# Nanobody substitutions on a bacterial ferredoxin

The surface this nanobody covers is made of helices and neighbouring loops on a bacterial ferredoxin. Two consecutive prolines, a histidine and several alanines offer places for close packing, while glutamates and arginines supply charge and hydrogen-bonding groups.

The target sequence is: METELKAAVASLGLEQYRRHIFLCADQTEAKCCAKEAGLAAWEFLKARLKELKLVGPEPLVFRTKANCLRVCVQGPVAVVYPEGVWYHSCHPPVLERIIQEHLIGGRVVTEFAFATNPHFGPA

The starting nanobody is: EVQLVESGGGLVQTGGSLRLSCTASGSTISDYFMGWYRQVPGTQYELVAGIFSSGSTDYEDSVKGRFTISRDNAKNTLYLQMNSLKPEDTGMYYCAGASYKTGSVSWGQGTQVTVSS

Every complex described here is a model, and every binding outcome is a prediction rather than a measurement. Each step applies one or two substitutions to the running best and is compared with it. Residues are numbered sequentially along each chain, without an antibody numbering scheme.

## Step 1: F33→L and S56→N

Pairing F33→L in CDR1 with S56→N in CDR2 is predicted to be deleterious. An aromatic ring gives way to a branched side chain, and a hydroxyl to an amide. Neither design can be placed reliably on the target, so contacts cannot explain the difference. The starting nanobody remains the running best.

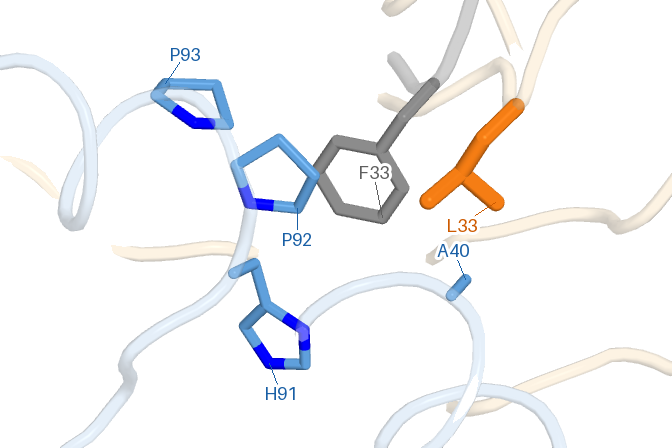
F33→L is shown with target A40, H91, P92 and P93, with the old side chain gray, the new one orange and target residues blue. Each close-up shows one of several predicted models, with close polar atoms joined by dashes; the discussion ignores those that don't recur across predictions.

## Step 2: Y100→E

With Y100→E in CDR3, the nanobody is predicted to bind better, and this variant becomes the running best. The model now settles on a binding position, although the glutamate makes no consistent contact with the target. The benefit may be indirect, perhaps through loop shape or removal of a bulky ring.

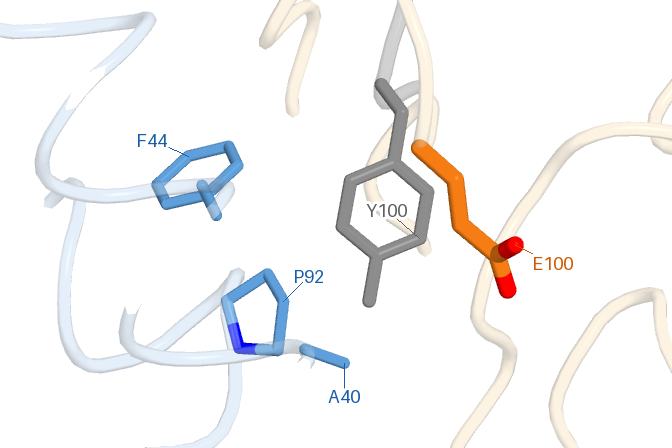
Y100→E is shown with target A40, F44 and P92.

## Step 3: F33→Y

F33→Y is expected to hurt and is dropped. The phenylalanine lies against target H91, P92 and P93, whereas tyrosine loses P92. Binder Y37 also leaves target P93, and binder D58 loses its contact with target C33 and its hydrogen bond to the backbone of target A34. Accommodating the added hydroxyl may shift the nanobody.

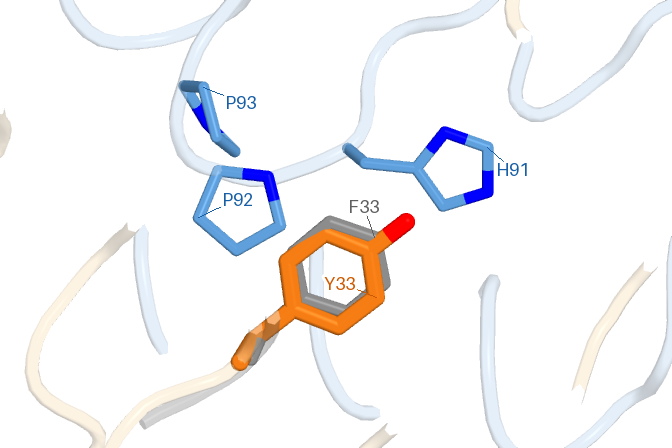
F33→Y appears with target H91, P92 and P93.

## Step 4: A98→L

The CDR3 substitution A98→L is predicted to be strongly deleterious. Alanine's methyl group sits against target P92 and P93, and with leucine the model finds no dependable binding position. The space beside these rigid prolines is probably too tight for the larger side chain. Alanine stays.

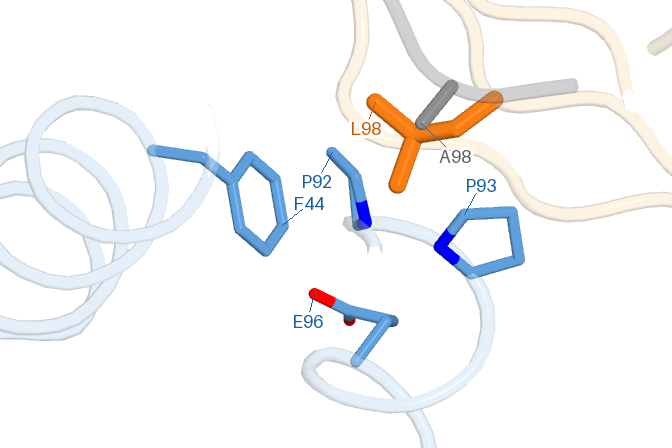
A98→L is drawn with target F44, P92, P93 and E96.

## Step 5: F52→W and V105→A

Combining F52→W in CDR2 with V105→A in CDR3 gives a design predicted to bind far better, and both are carried forward. Binder F52 touches target E36, A37 and A40. The broader tryptophan gives up E36 but adds A41, H91 and P92, spanning two stretches of the target. At binder position 105, alanine keeps valine's contact with target E96 and loses P93.

Elsewhere, binder A98 gains target F44, while binder Y37, S54 and D58 lose their respective contacts with target P93, E36 and C33. A wide ring over small alanine side chains is a plausible source of the gain, but the two substitutions are not tested separately.

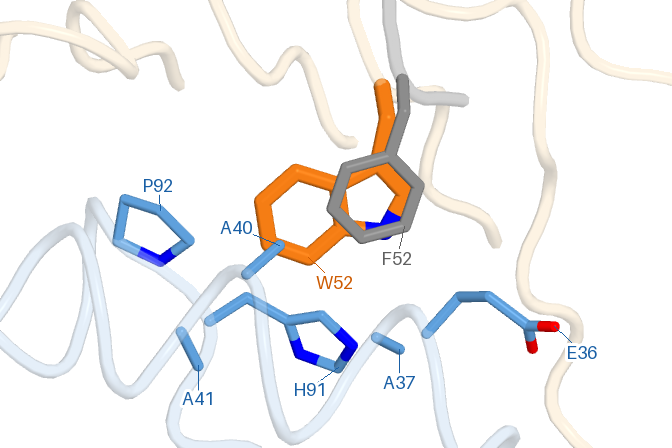
F52→W is shown with target E36, A37, A40, A41, H91 and P92.

## Step 6: G97→E and T102→S

Together, G97→E and T102→S in CDR3 are expected to hurt, so the pair is set aside. Before and after, binder position 97 only grazes target P93, and position 102 only grazes target E51. Binder A98 loses target F44. Replacing a flexible glycine may disturb the loop, though these contacts cannot assign the blame.

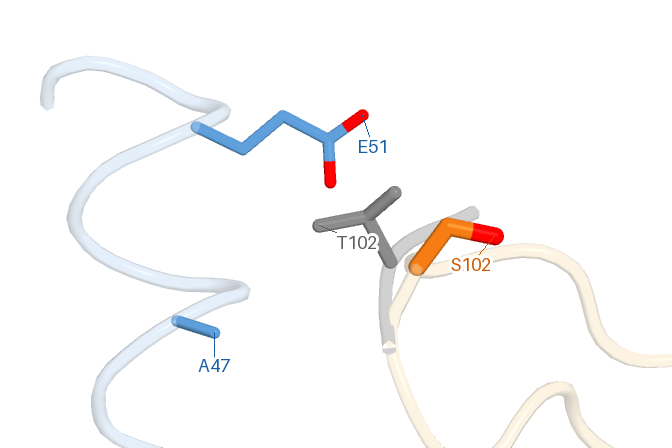
T102→S appears with target A47 and E51.

## Step 7: W52→N and A96→F

The variant carrying W52→N and A96→F is predicted to bind far worse and is discarded. In the running best, the tryptophan covers target A37, A40, A41, H91 and P92, and binder A96 in CDR3 rests on target P93. The variant has no reliable placement. Lost aromatic surface, crowding at the proline or both could be responsible.

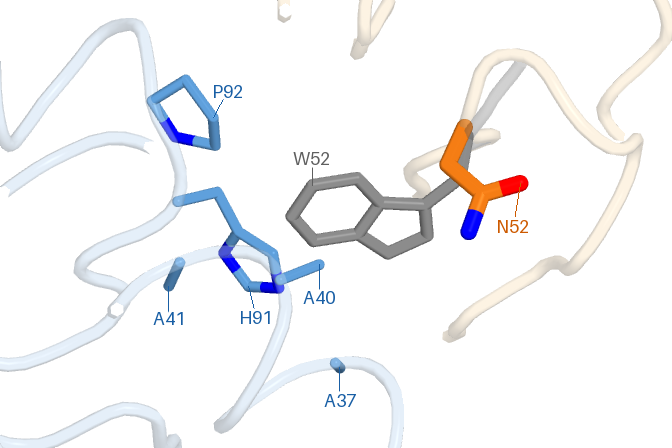
W52→N is laid onto the earlier design's pose, with target A37, A40, A41, H91 and P92.

## Step 8: A96→V and G97→F

A96→V with G97→F is predicted to be highly deleterious, and neither is kept. Valine retains alanine's contact with target P93, but phenylalanine loses glycine's faint touch there and finds no lasting partner. Binder A98 again loses target F44. Such modest contact changes hardly explain so large a penalty, which may reflect strain at the base of CDR3.

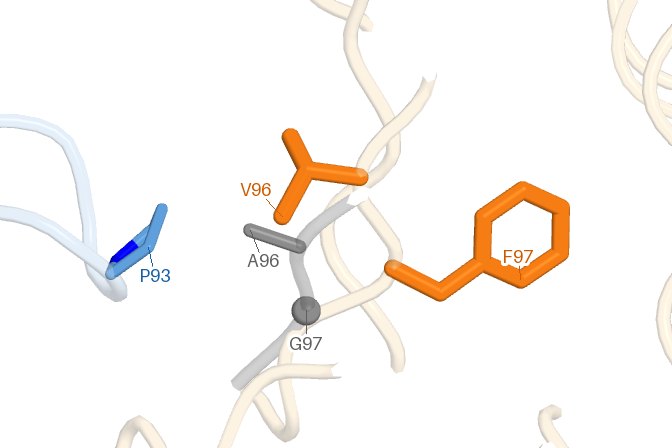
A96→V and G97→F are drawn with target P93.

## Step 9: G103→D and A105→K

Introducing G103→D and A105→K into CDR3 is expected to hurt badly, leaving the running best unchanged. Beforehand, the backbone of binder G103 hydrogen-bonds to target R48 and E51, and binder A105 sits against target E96. Afterwards, the binding position is uncertain. The new charges look complementary to target R48 and E96, but the longer side chains may prevent a close approach.

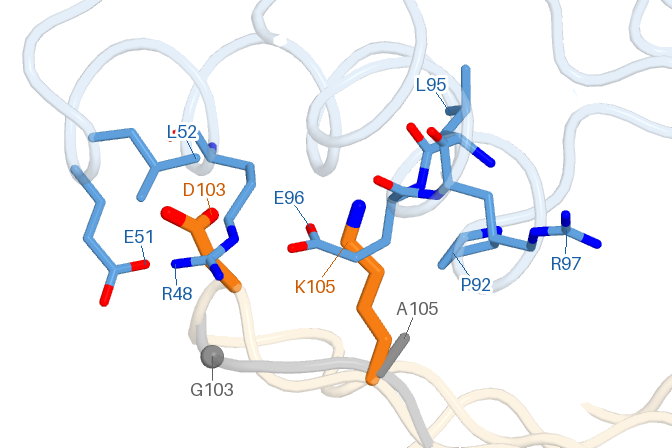
G103→D and A105→K are laid onto the earlier design's pose, with target R48, E51, L52, P92, L95, E96 and R97.

## Step 10: D58→L and G97→R

Much worse binding is predicted for D58→L in CDR2 combined with G97→R, and both are dropped. Leucine cannot reproduce aspartate's hydrogen bond to target H91, and arginine adds bulk and charge where glycine just brushes target P93. Either could explain why the model no longer settles on a complex.

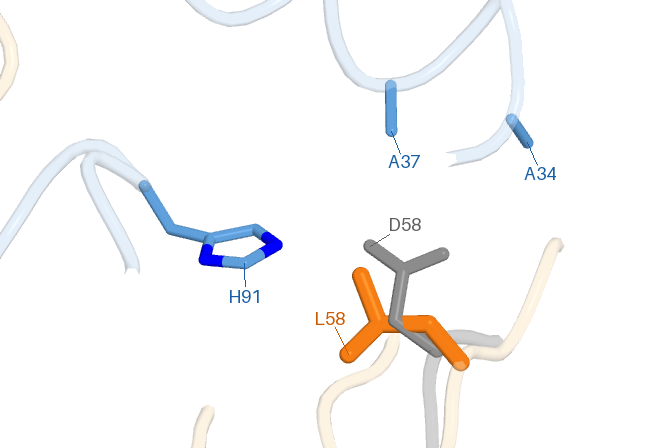
D58→L is laid onto the earlier design's pose, with target A34, A37 and H91.

## Step 11: S99→Y and T102→S

The CDR3 pair S99→Y and T102→S is predicted to be beneficial and joins the running best. Tyrosine, like the serine it replaces, only skims target F44. Binder S102, however, rests against target A47 and hydrogen-bonds to target E51, which threonine scarcely reaches. Binder A105 gains target P93, while binder L47, W52 and A98 lose target H91, A41 and F44, respectively.

The hydrogen bond is an appealing explanation, but the same serine does not form it in step 6. Its value seems to depend on the rest of the loop, and neither substitution can take sole credit.

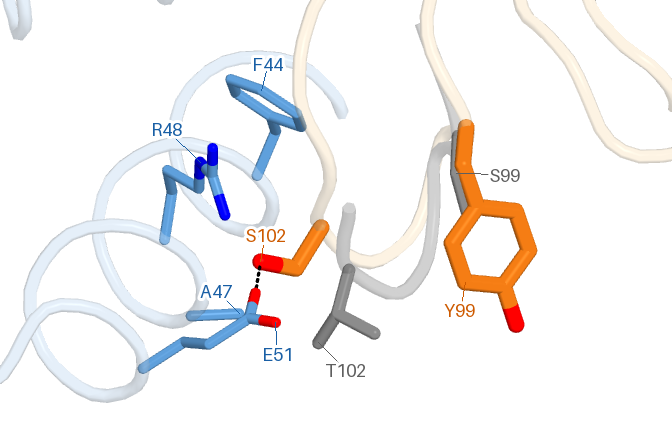
T102→S and S99→Y appear with target F44, A47, R48 and E51.

## Step 12: G103→R

On its own, G103→R is predicted to be strongly deleterious, so glycine stays. In the current running best, this glycine has only glancing contact with target F44, R48, E51 and E96. Arginine does much the same, and binder L47 regains target H91. The contacts do not explain the penalty; the loop may need a backbone shape that glycine adopts most easily.

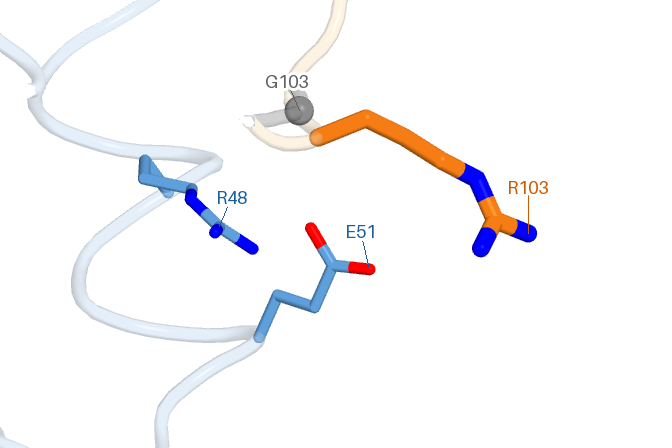
G103→R is shown with target R48 and E51.

## Step 13: S102→A and G103→A

With S102→A and G103→A, the nanobody is predicted to bind much worse, and the pair is rejected. Binder A102 touches target A47 and R48 but lacks the hydroxyl that bonds to target E51. Binder A103 keeps glycine's faint contacts, and binder L47 and W52 regain target H91 and A41, respectively. The lost hydrogen bond, a stiffer loop or both may outweigh that extra packing.

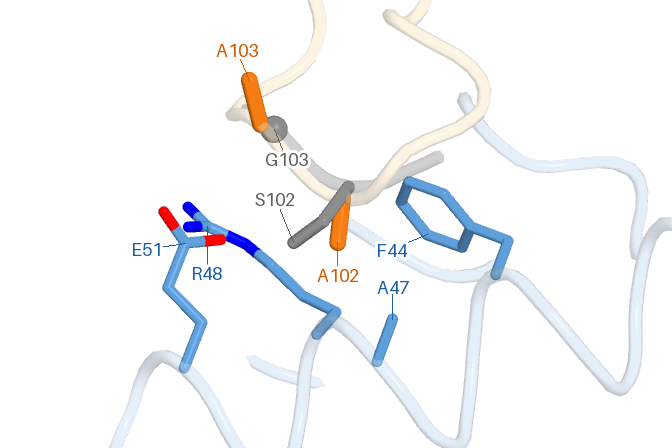
S102→A and G103→A are drawn with target F44, A47, R48 and E51.

## Step 14: T28→I and F33→Y

The CDR1 substitutions T28→I and F33→Y are predicted to be roughly neutral together and are not adopted. Neither residue at binder position 28 engages the target consistently, and tyrosine keeps phenylalanine's contacts with target H91, P92 and P93. Unlike in step 3, the interface may now accommodate the hydroxyl, although compensation by isoleucine cannot be excluded.

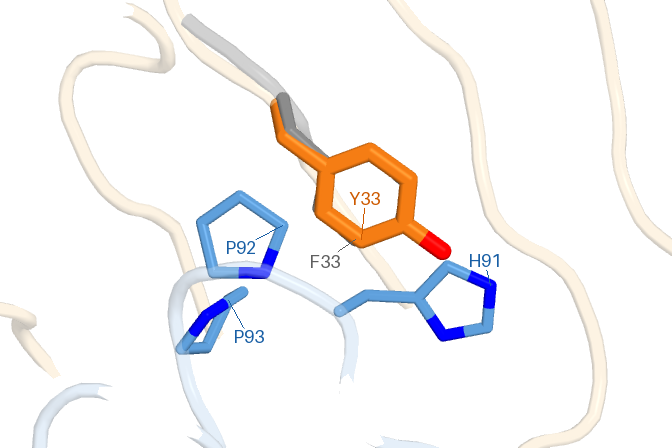
F33→Y is shown with target H91, P92 and P93.

## Step 15: D58→G and S104→D

D58→G together with S104→D in CDR3 is expected to hurt severely and is not carried forward. Glycine removes the side chain that hydrogen-bonds to target H91. The new aspartate replaces a serine that lightly touches target R48 and E96, and the latter could repel it. The variant cannot be positioned reliably, so the cause remains open.

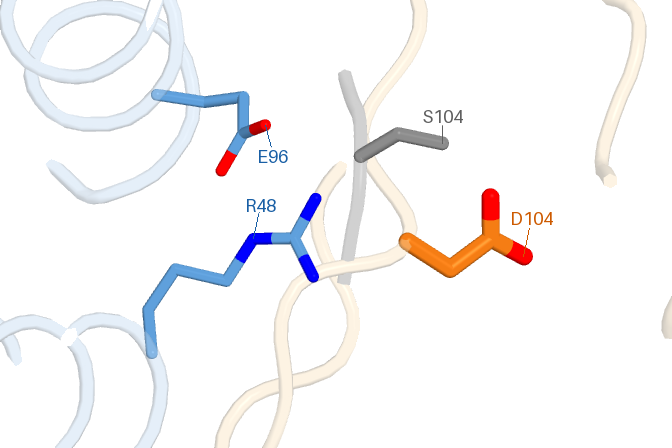
S104→D appears with target R48 and E96.

## Step 16: W52→D

W52→D is predicted to be highly deleterious, and tryptophan stays. Its rings cover target A37, A40, H91 and P92, whereas aspartate holds no steady contact. This single substitution isolates the position and suggests that a short, charged side chain is a poor match for this largely nonpolar patch.

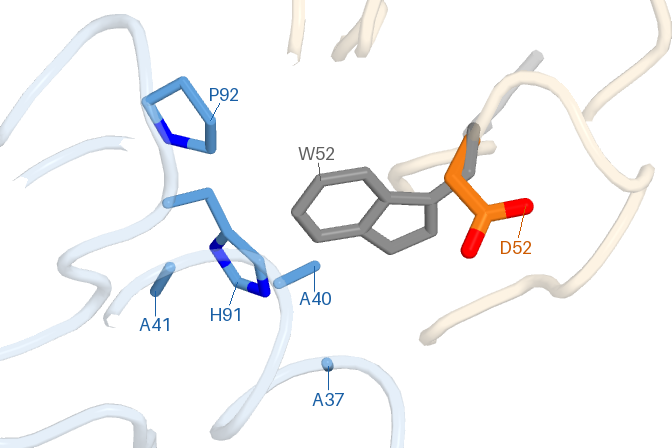
W52→D is drawn with target A37, A40, A41, H91 and P92.

## The resulting design and what the target favors

The overall best is the design from step 11, which carries F52→W, S99→Y, Y100→E, T102→S and V105→A. It is predicted to bind far better than the start, and its interface is modelled with confidence.

Its sequence is: EVQLVESGGGLVQTGGSLRLSCTASGSTISDYFMGWYRQVPGTQYELVAGIWSSGSTDYEDSVKGRFTISRDNAKNTLYLQMNSLKPEDTGMYYCAGAYEKSGSASWGQGTQVTVSS

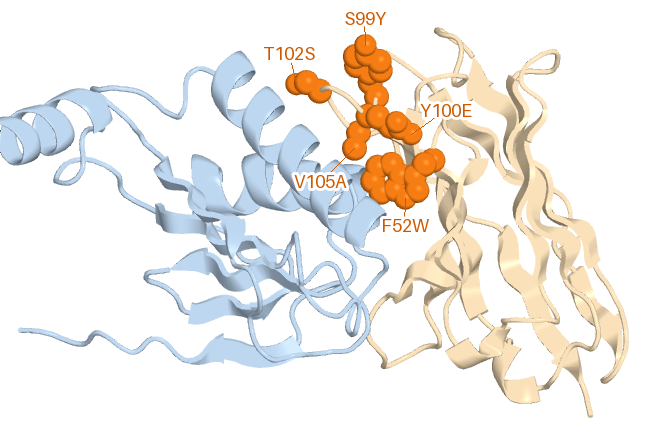
The whole final complex shows the target in pale blue and the binder in pale orange, with side chains that differ from the start as orange spheres.

The predictions favor aromatic side chains around target H91, P92 and P93, supplied by binder F33 and W52. The framework contributes too, although no step tests it. Binder Y37 lies against target V94 and F112, and binder W107 against those residues plus P93 and R97. Binder Q44 hydrogen-bonds to the target backbone at T110, F112 and A113, while the backbone of binder Y45 bonds to target H88 and E111.

Where CDR3 meets the target, the predictions favor small residues: alanine at binder positions 96, 98 and 105, and glycine at 97 and 103. They also favor glutamate over tyrosine at 100, and designs that keep the hydrogen bonds from binder D58 to target H91 and from binder S102 to target E51.

The clearest things to avoid in these models are leucine at binder position 98, arginine at 103 and aspartate at 52, each heavily penalized alone. Enlarging positions 96, 97 or 105, or removing the polar groups at 58 and 102, also looks unfavorable, though that evidence comes only from paired substitutions.